# Substitutions in a nanobody designed against a DUF541 domain-containing protein

A binder at this site must cover nonpolar side chains on a helix and a neighboring strand while also engaging a loop with exposed backbone polar groups. The target is a DUF541 domain-containing protein from Micromonosporaceae. All structures and effects on binding described here come from structure prediction, not from laboratory measurement.

Target sequence: MKRSLVVLAALLTFVSGGGSAAHAATTEDRESIVVTGAGEVSGVPDLLTANFAVETTAATVKEALDRASTAATRMRETLVRAGITKADLQTADVSISARRDEHEKITGYSVSQGLTAKIRNLAKAGTLMSDAIKAGGDAARLNGVSFAIEDDEALLTEARKKAFANARAKAALYAKEAGRPLGRVVKVSEDAPSLWASGGHKNLAAYDSALAIEPGRQGLTVTITVEWALGTA

Starting nanobody: EVQLVESGGGLVQAGGSLRLSCVASGIIDDFTILAWYRQPPGNERDWVATILAHLLSYADSVKGRFTVSRDNAKNTLYLQMNSLEPEDTATYYCWDFANQIWGQGTLVTVSS

The two are predicted to dock like this:
Amino acid sequence: MKRSLVVLAALLTFVSGGGSAAHAATTEDRESIVVTGAGEVSGVPDLLTANFAVETTAATVKEALDRASTAATRMRETLVRAGITKADLQTADVSISARRDEHEKITGYSVSQGLTAKIRNLAKAGTLMSDAIKAGGDAARLNGVSFAIEDDEALLTEARKKAFANARAKAALYAKEAGRPLGRVVKVSEDAPSLWASGGHKNLAAYDSALAIEPGRQGLTVTITVEWALGTA
Amino acid sequence: EVQLVESGGGLVQAGGSLRLSCVASGIIDDFTILAWYRQPPGNERDWVATILAHLLSYADSVKGRFTVSRDNAKNTLYLQMNSLEPEDTATYYCWDFANQIWGQGTLVTVSS
Repeated sequence: MKRSLVVLAALLTFVSGGGSAAHAATTEDRESIVVTGAGEVSGVPDLLTANFAVETTAATVKEALDRASTAATRMRETLVRAGITKADLQTADVSISARRDEHEKITGYSVSQGLTAKIRNLAKAGTLMSDAIKAGGDAARLNGVSFAIEDDEALLTEARKKAFANARAKAALYAKEAGRPLGRVVKVSEDAPSLWASGGHKNLAAYDSALAIEPGRQGLTVTITVEWALGTA
Repeated sequence: EVQLVESGGGLVQAGGSLRLSCVASGIIDDFTILAWYRQPPGNERDWVATILAHLLSYADSVKGRFTVSRDNAKNTLYLQMNSLEPEDTATYYCWDFANQIWGQGTLVTVSS
């Protein structure tokens, strides 16, 4: 009876040693806290991107292409005369397609070409867009308008500070609950900033085909992952 | 200074129709960029429709039911709303892009 109890006590010691072995298996892991932090900031857009296009249909490719080229040239020249630089104008490749009836007979040809303009003077954007459409005539299209914050350096700095403060607050709380002091920063990893717009991003919804043109508020969110060492009590 | 005044809102049963008007204090022409937005109760403002010359653009939720138009002689933008649904309940706003000006809104309530 006493020898069996001593053997059981040794087995309990072996179970405690098993617990020590599990602790020993984690010696390759850092004694640390890993948390994510997020910082969100907002600002007023300073850039409008207008996705213009020309679209023509004619009996021949040559006629459709000539009309499209003329309209695109007029639109481009109008924007340049209004002060849009060449760096802020991008012309897409020409797209040509045959139009067919229900019997697969060619009835004409469609030509389209995109023209993207970056407009930095938002006070003049309405006039610029109107003048470009007027210059392109019936061929002119405006496939979408988007707003952005191009000069975002100050916003990014603020968002990063907020993200780090958020992560530190979480890590400090966990260190306190663990009965350990929070140590030094071991690693910081940042995700790509994510953009957002007022109205749950719906202001820009379907902007591939929509003219939702109220700028609203926009901003960005920075998310980081930060590892702190746990100090010794 | 340009001002926009919406009117034509009210209470209507589902399936009904309303026509909203937005009168501008300034002169509008074919190339004035004008839009309708709506704010459902407790929600953000949503885009509805925009008109610029021959370009008419609609939110997916209203395509085929709503028609935007203008009468430049009256400096008025219209929104014809057909086949109204309870989800169309909102305050409707007129927007002038060039002047960055909202109207004060007109309430549309669609009862089931």

Numbering is sequential along each chain and follows no antibody scheme. Initially, the binder's CDR1 and CDR3 meet the target helix around Met129, while CDR2 reaches Ile133 and the strand at Leu142. CDR2 and the framework also hydrogen-bond to the target loop from Ser209 to Glu214. Each mutant is made from, and compared with, the running best.

## L55W and S57M

The CDR2 pair L55W and S57M is computed to be strongly unfavorable. Binder Leu55 rests against target Ile133, Arg141 and Leu142, and Ser57 hydrogen-bonds to the backbone of target Ser209 and Leu211. The mutant cannot be placed reliably on the target. Tryptophan's bulk or the loss of the serine hydroxyl could be responsible.

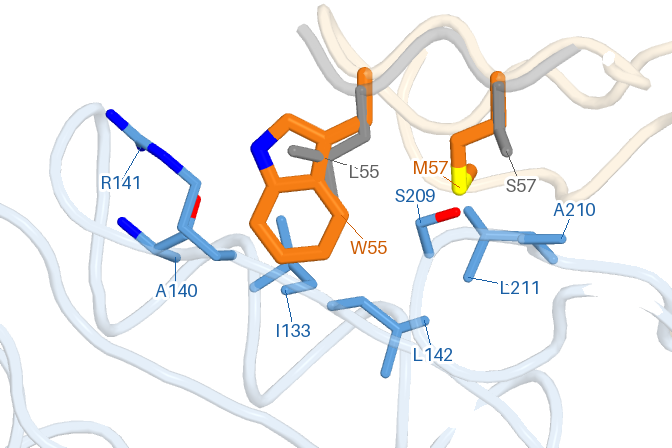
L55W and S57M overlaid on the earlier pose near target Ile133, Leu142 and Leu211, with old side chains gray, new ones orange and target residues blue. Dashes in these pictures mark polar contacts in a single prediction; the description keeps to bonds found in a majority of the models.

## L34F

L34F, in CDR1, is computed to be favorable and becomes the running best. Leucine makes no consistent target contact, and phenylalanine only grazes target Ile213. However, binder Ala35 and Thr50 now also meet Ile213, which suggests that the ring acts indirectly by adjusting the binding surface.

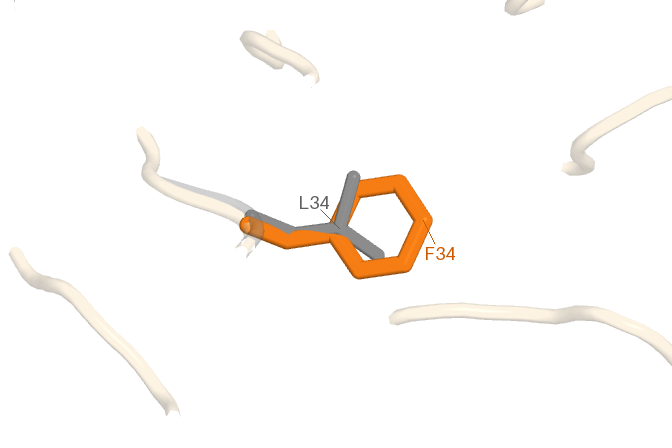
L34F, with no target residue near enough to be drawn.

## S57N and Y58H

Together, S57N and Y58H are computed to be highly unfavorable, and no dependable complex emerges. Binder Tyr58 only brushes target Asp208, whereas Ser57 bonds to the loop backbone. Asparagine can also form hydrogen bonds, but perhaps not with serine's geometry; histidine's share is unresolved.

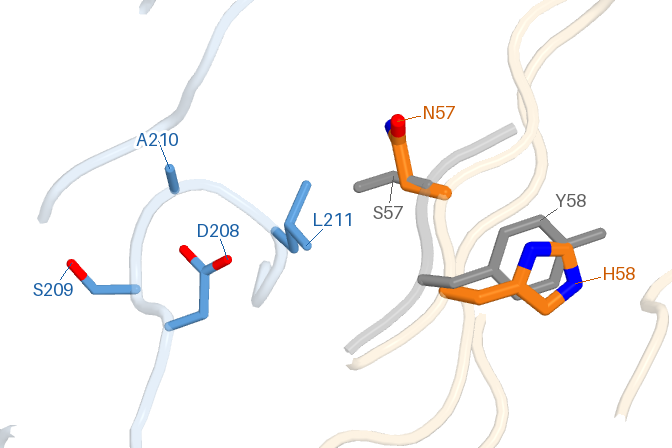
S57N and Y58H beside target Asp208 to Leu211.

## A35L and S57V

The mutant carrying A35L and S57V is computed to be very unfavorable. Binder Ala35, in CDR1, touches target Ile213, where leucine may crowd the interface, and valine cannot replace the hydrogen bonds of Ser57. The binding mode becomes uncertain, and either substitution could be the cause.

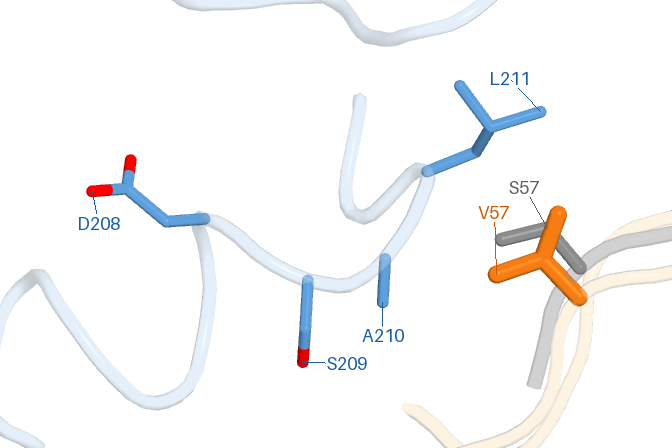
S57V beside target Asp208 to Leu211.

## F34L and F97T

Combining F34L with F97T is computed to be unfavorable. In CDR3, Phe97 spans target Leu48, Ala125, Gly126, Met129, Phe147 and Ile213, while the short, polar threonine reaches only Ile213. Binder Ala35, Thr50 and Trp95 also lose Ile213. Reverting position 34 probably contributes, so the running best keeps both phenylalanines.

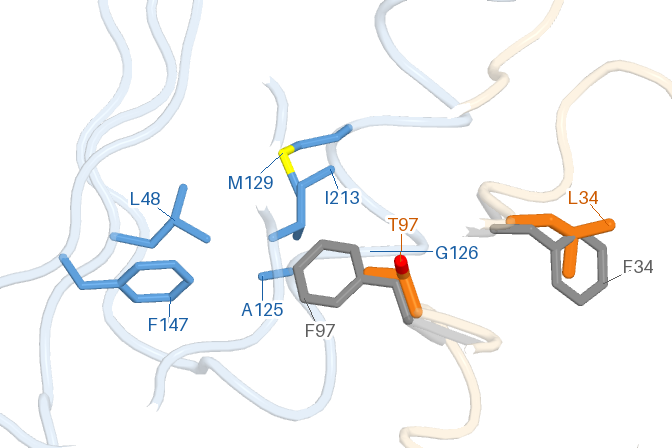
F97T and F34L with target Leu48, Met129, Phe147 and Ile213.

## T50L

On its own, T50L is computed to be severely unfavorable, leaving no credible placement. This CDR2 threonine hydrogen-bonds to the backbone of target Leu211 and fits against the Leu211 and Ile213 side chains. Leucine is larger and lacks the hydroxyl, so it probably cannot serve both roles.

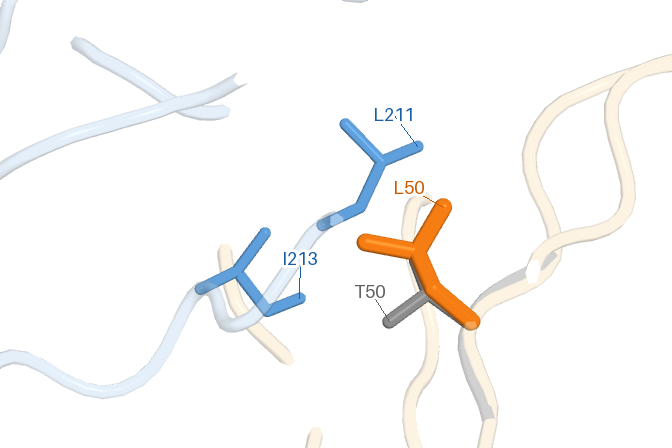
T50L overlaid on the earlier pose near target Leu211 and Ile213.

## L52W and A98P

A strongly unfavorable effect is computed for L52W with A98P, and the complex is no longer well defined. Leu52 of CDR2 covers target Ile133, and Ala98 of CDR3 skims target Ala123 and Gly126. The indole may not fit, or proline may distort CDR3.

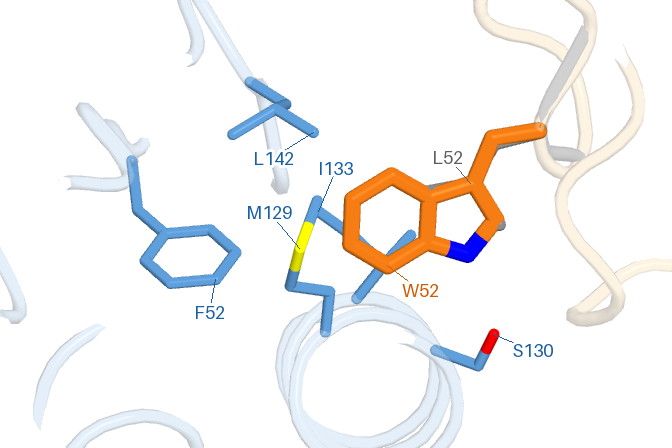
L52W overlaid on the earlier pose near the target's Phe52, Met129, Ile133 and Leu142.

## I33N

I33N is computed to be highly unfavorable. The CDR1 isoleucine lies against target Gly126 and Met129, and with asparagine no trustworthy pose remains. An amide is likely a poor match for this largely nonpolar helix face, which would do little to replace its hydrogen bonds to water.

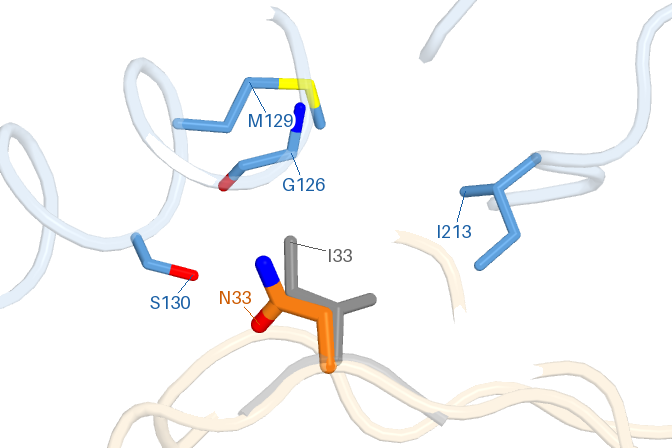
I33N overlaid on the earlier pose near target Gly126, Met129 and Ile213.

## L52G and W95G

The double substitution L52G and W95G is computed to be very unfavorable. It strips away the binder leucine covering target Ile133 and the CDR3 tryptophan lying against target Ile213 and Glu214. Lost packing and added backbone flexibility could each explain why no reliable complex is predicted.

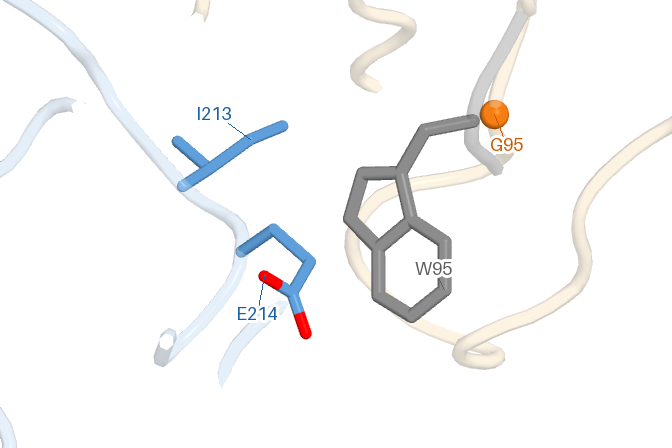
W95G overlaid on the earlier pose near target Ile213 and Glu214.

## F97I

For F97I alone, the effect is computed to be strongly unfavorable, with no convincing binding mode. Isoleucine is hydrophobic but, like threonine, branches next to the backbone. The target pocket around Met129 and Ile213, which binder Phe97 occupies, therefore seems to select for shape and reach as well.

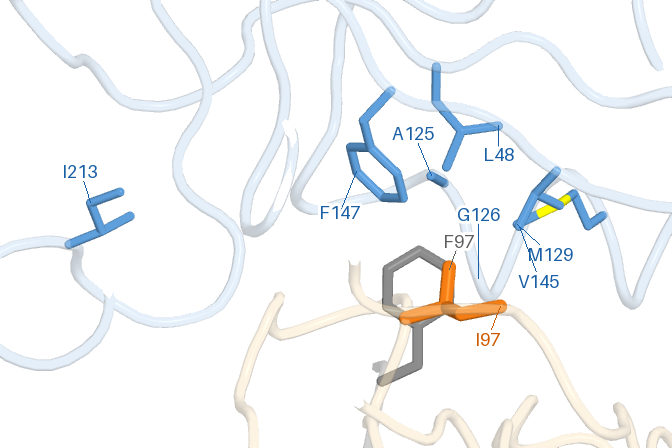
F97I among target Leu48, Met129, Val145, Phe147 and Ile213.

## Y58R and F97M

Y58R with F97M is computed to be favorable, and both enter the running best. Binder Met97 retains target Ala125, Gly126, Met129 and Ile213 but gives up Leu48 and Phe147. Arg58 loses tyrosine's faint contact with target Asp208, while binder Gln100 gains a hydrogen bond to the backbone of target Leu122. Flexible methionine may let CDR3 settle differently, although neither substitution is isolated.

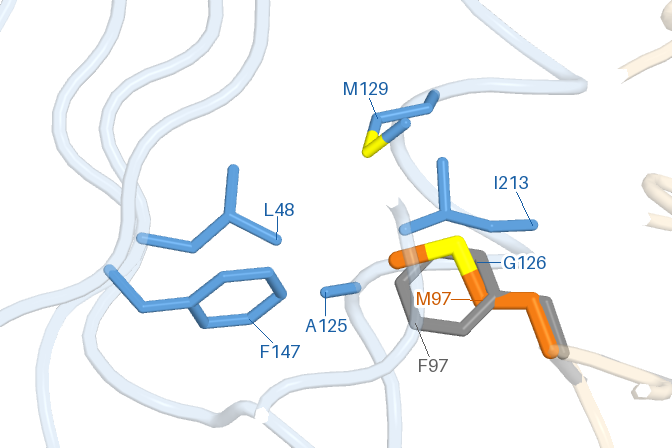
F97M among target Leu48, Gly126, Met129, Phe147 and Ile213.

## L55I and R58Y

The pairing of L55I and R58Y is computed to be favorable and is carried forward. Binder Ile55 meets the same target Ile133, Arg141 and Leu142 as leucine, and neither residue at position 58 engages the target consistently. The contacts do not explain the gain, but Arg58 appears dispensable.

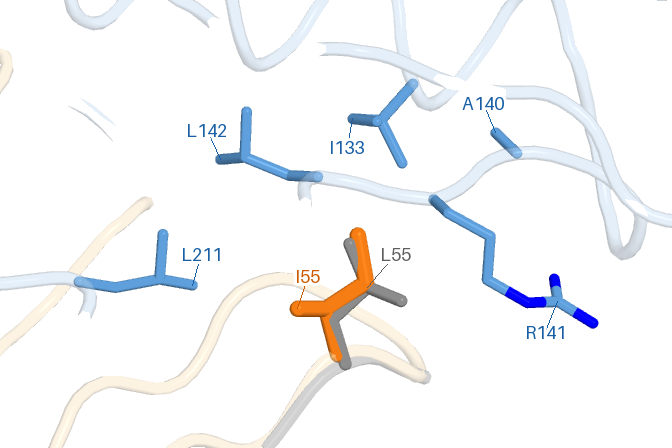
L55I near target Ile133, Arg141 and Leu142.

## S57F

S57F is computed to be unfavorable. Binder Phe57 still lies against target Leu211, but serine's hydrogen bond to the Ser209 backbone disappears. Since the pose survives so large a ring, the missing hydroxyl is a likelier explanation than size alone.

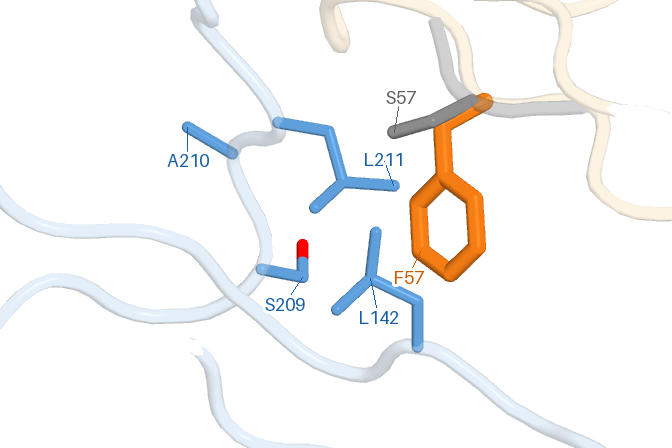
S57F near target Leu142, Ser209 and Leu211.

## F34Y

Although it adds only a hydroxyl, F34Y is computed to be severely unfavorable, and the placement becomes unreliable. Binder Phe34 hardly reaches target Ile213, so contacts offer little explanation. The polar group may disturb the nanobody's own packing.

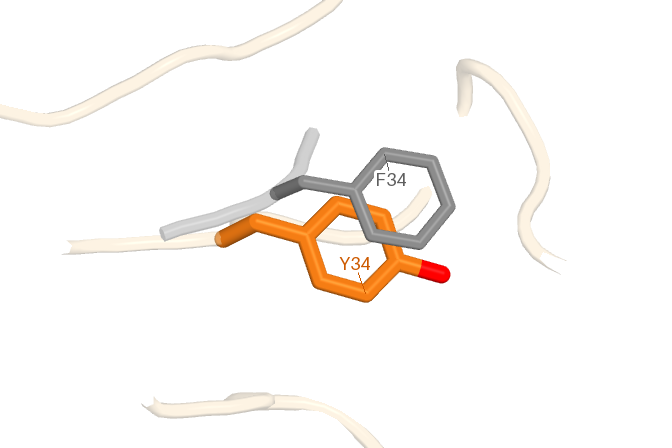
F34Y, with no target residue within drawing range.

## F31I and T50R

A highly unfavorable result is computed for F31I with T50R, which yields no dependable pose. In CDR1, Phe31 covers target Ile133 and Lys134, and its backbone bonds to Ser130. Isoleucine may cover less, while arginine replaces the binder's Thr50 hydroxyl with a long, charged group beside target Leu211 and Ile213. Their effects cannot be separated.

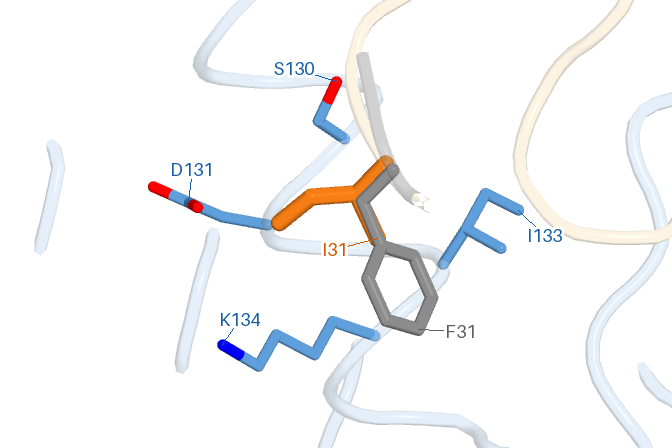
F31I overlaid on the earlier pose near target Ser130, Ile133 and Lys134.

## A35L and Q100V

A35L with Q100V is computed to be strongly unfavorable. Binder Leu35 still touches target Ile213, but Val100 loses glutamine's bond to the Leu122 backbone. Binder Ile33 also loses Ile213, and Tyr37 loses its hydrogen bond and packing with target Glu214. Leucine may displace the loop, though valine could share responsibility.

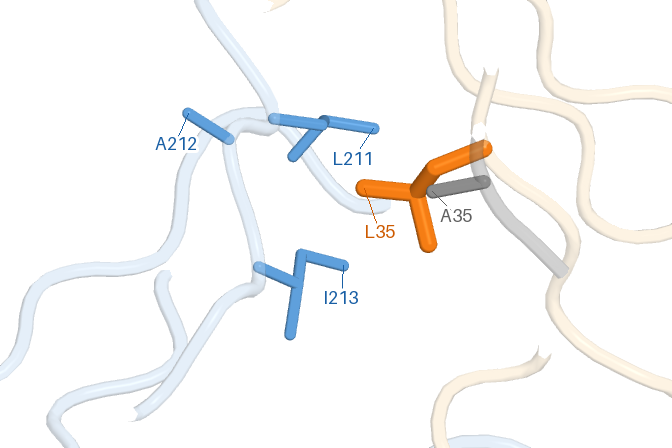
A35L beside target Leu211, Ala212 and Ile213.

## The final design and what the target wants

The best design overall carries L34F, L55I and F97M, with Tyr58 restored. It is computed to be far more favorable than the start, and its interface is predicted with confidence.

Final nanobody: EVQLVESGGGLVQAGGSLRLSCVASGIIDDFTIFAWYRQPPGNERDWVATILAHILSYADSVKGRFTVSRDNAKNTLYLQMNSLEPEDTATYYCWDMANQIWGQGTLVTVSS

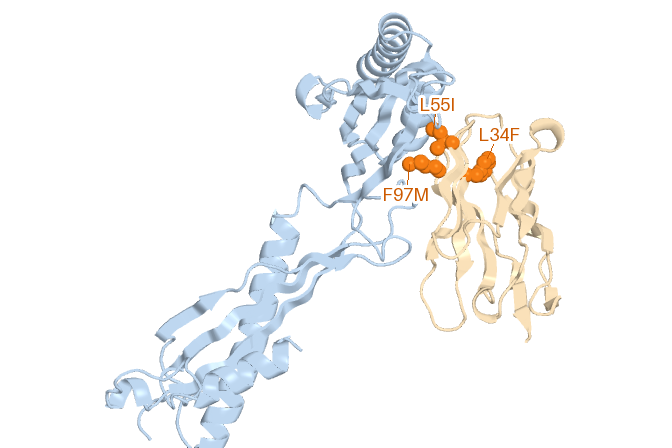
The final complex, with the target pale blue, the binder pale orange and side chains that differ from the start as orange spheres.

Against the target's helix and strand, the predictions favor well-fitted nonpolar side chains. Binder Ile33 and Met97 cover target Gly126, Met129 and Ile213, while binder Phe31, Leu52 and Ile55 surround target Ile133. Phenylalanine is preferred at binder position 34, apparently as indirect support.

Along the target loop, they favor backbone hydrogen bonds, with small hydroxyl side chains at binder Thr50 and Ser57. Framework Tyr37 and Trp47 add further bonds, and Ala35, Trp95 and Trp102 fit against target Ile213 or Glu214. Binder Glu44, Arg45, His54 and Gln100 also bond to target backbone. Many of these residues are never varied individually, so their importance is inferred from contacts.

The predictions argue against replacing Thr50 or Ser57, adding polarity at binder positions 33 or 34, and branching next to the backbone at 97. Extra bulk at 35, 52 or 55 is also suspect, although that evidence comes only from double mutants.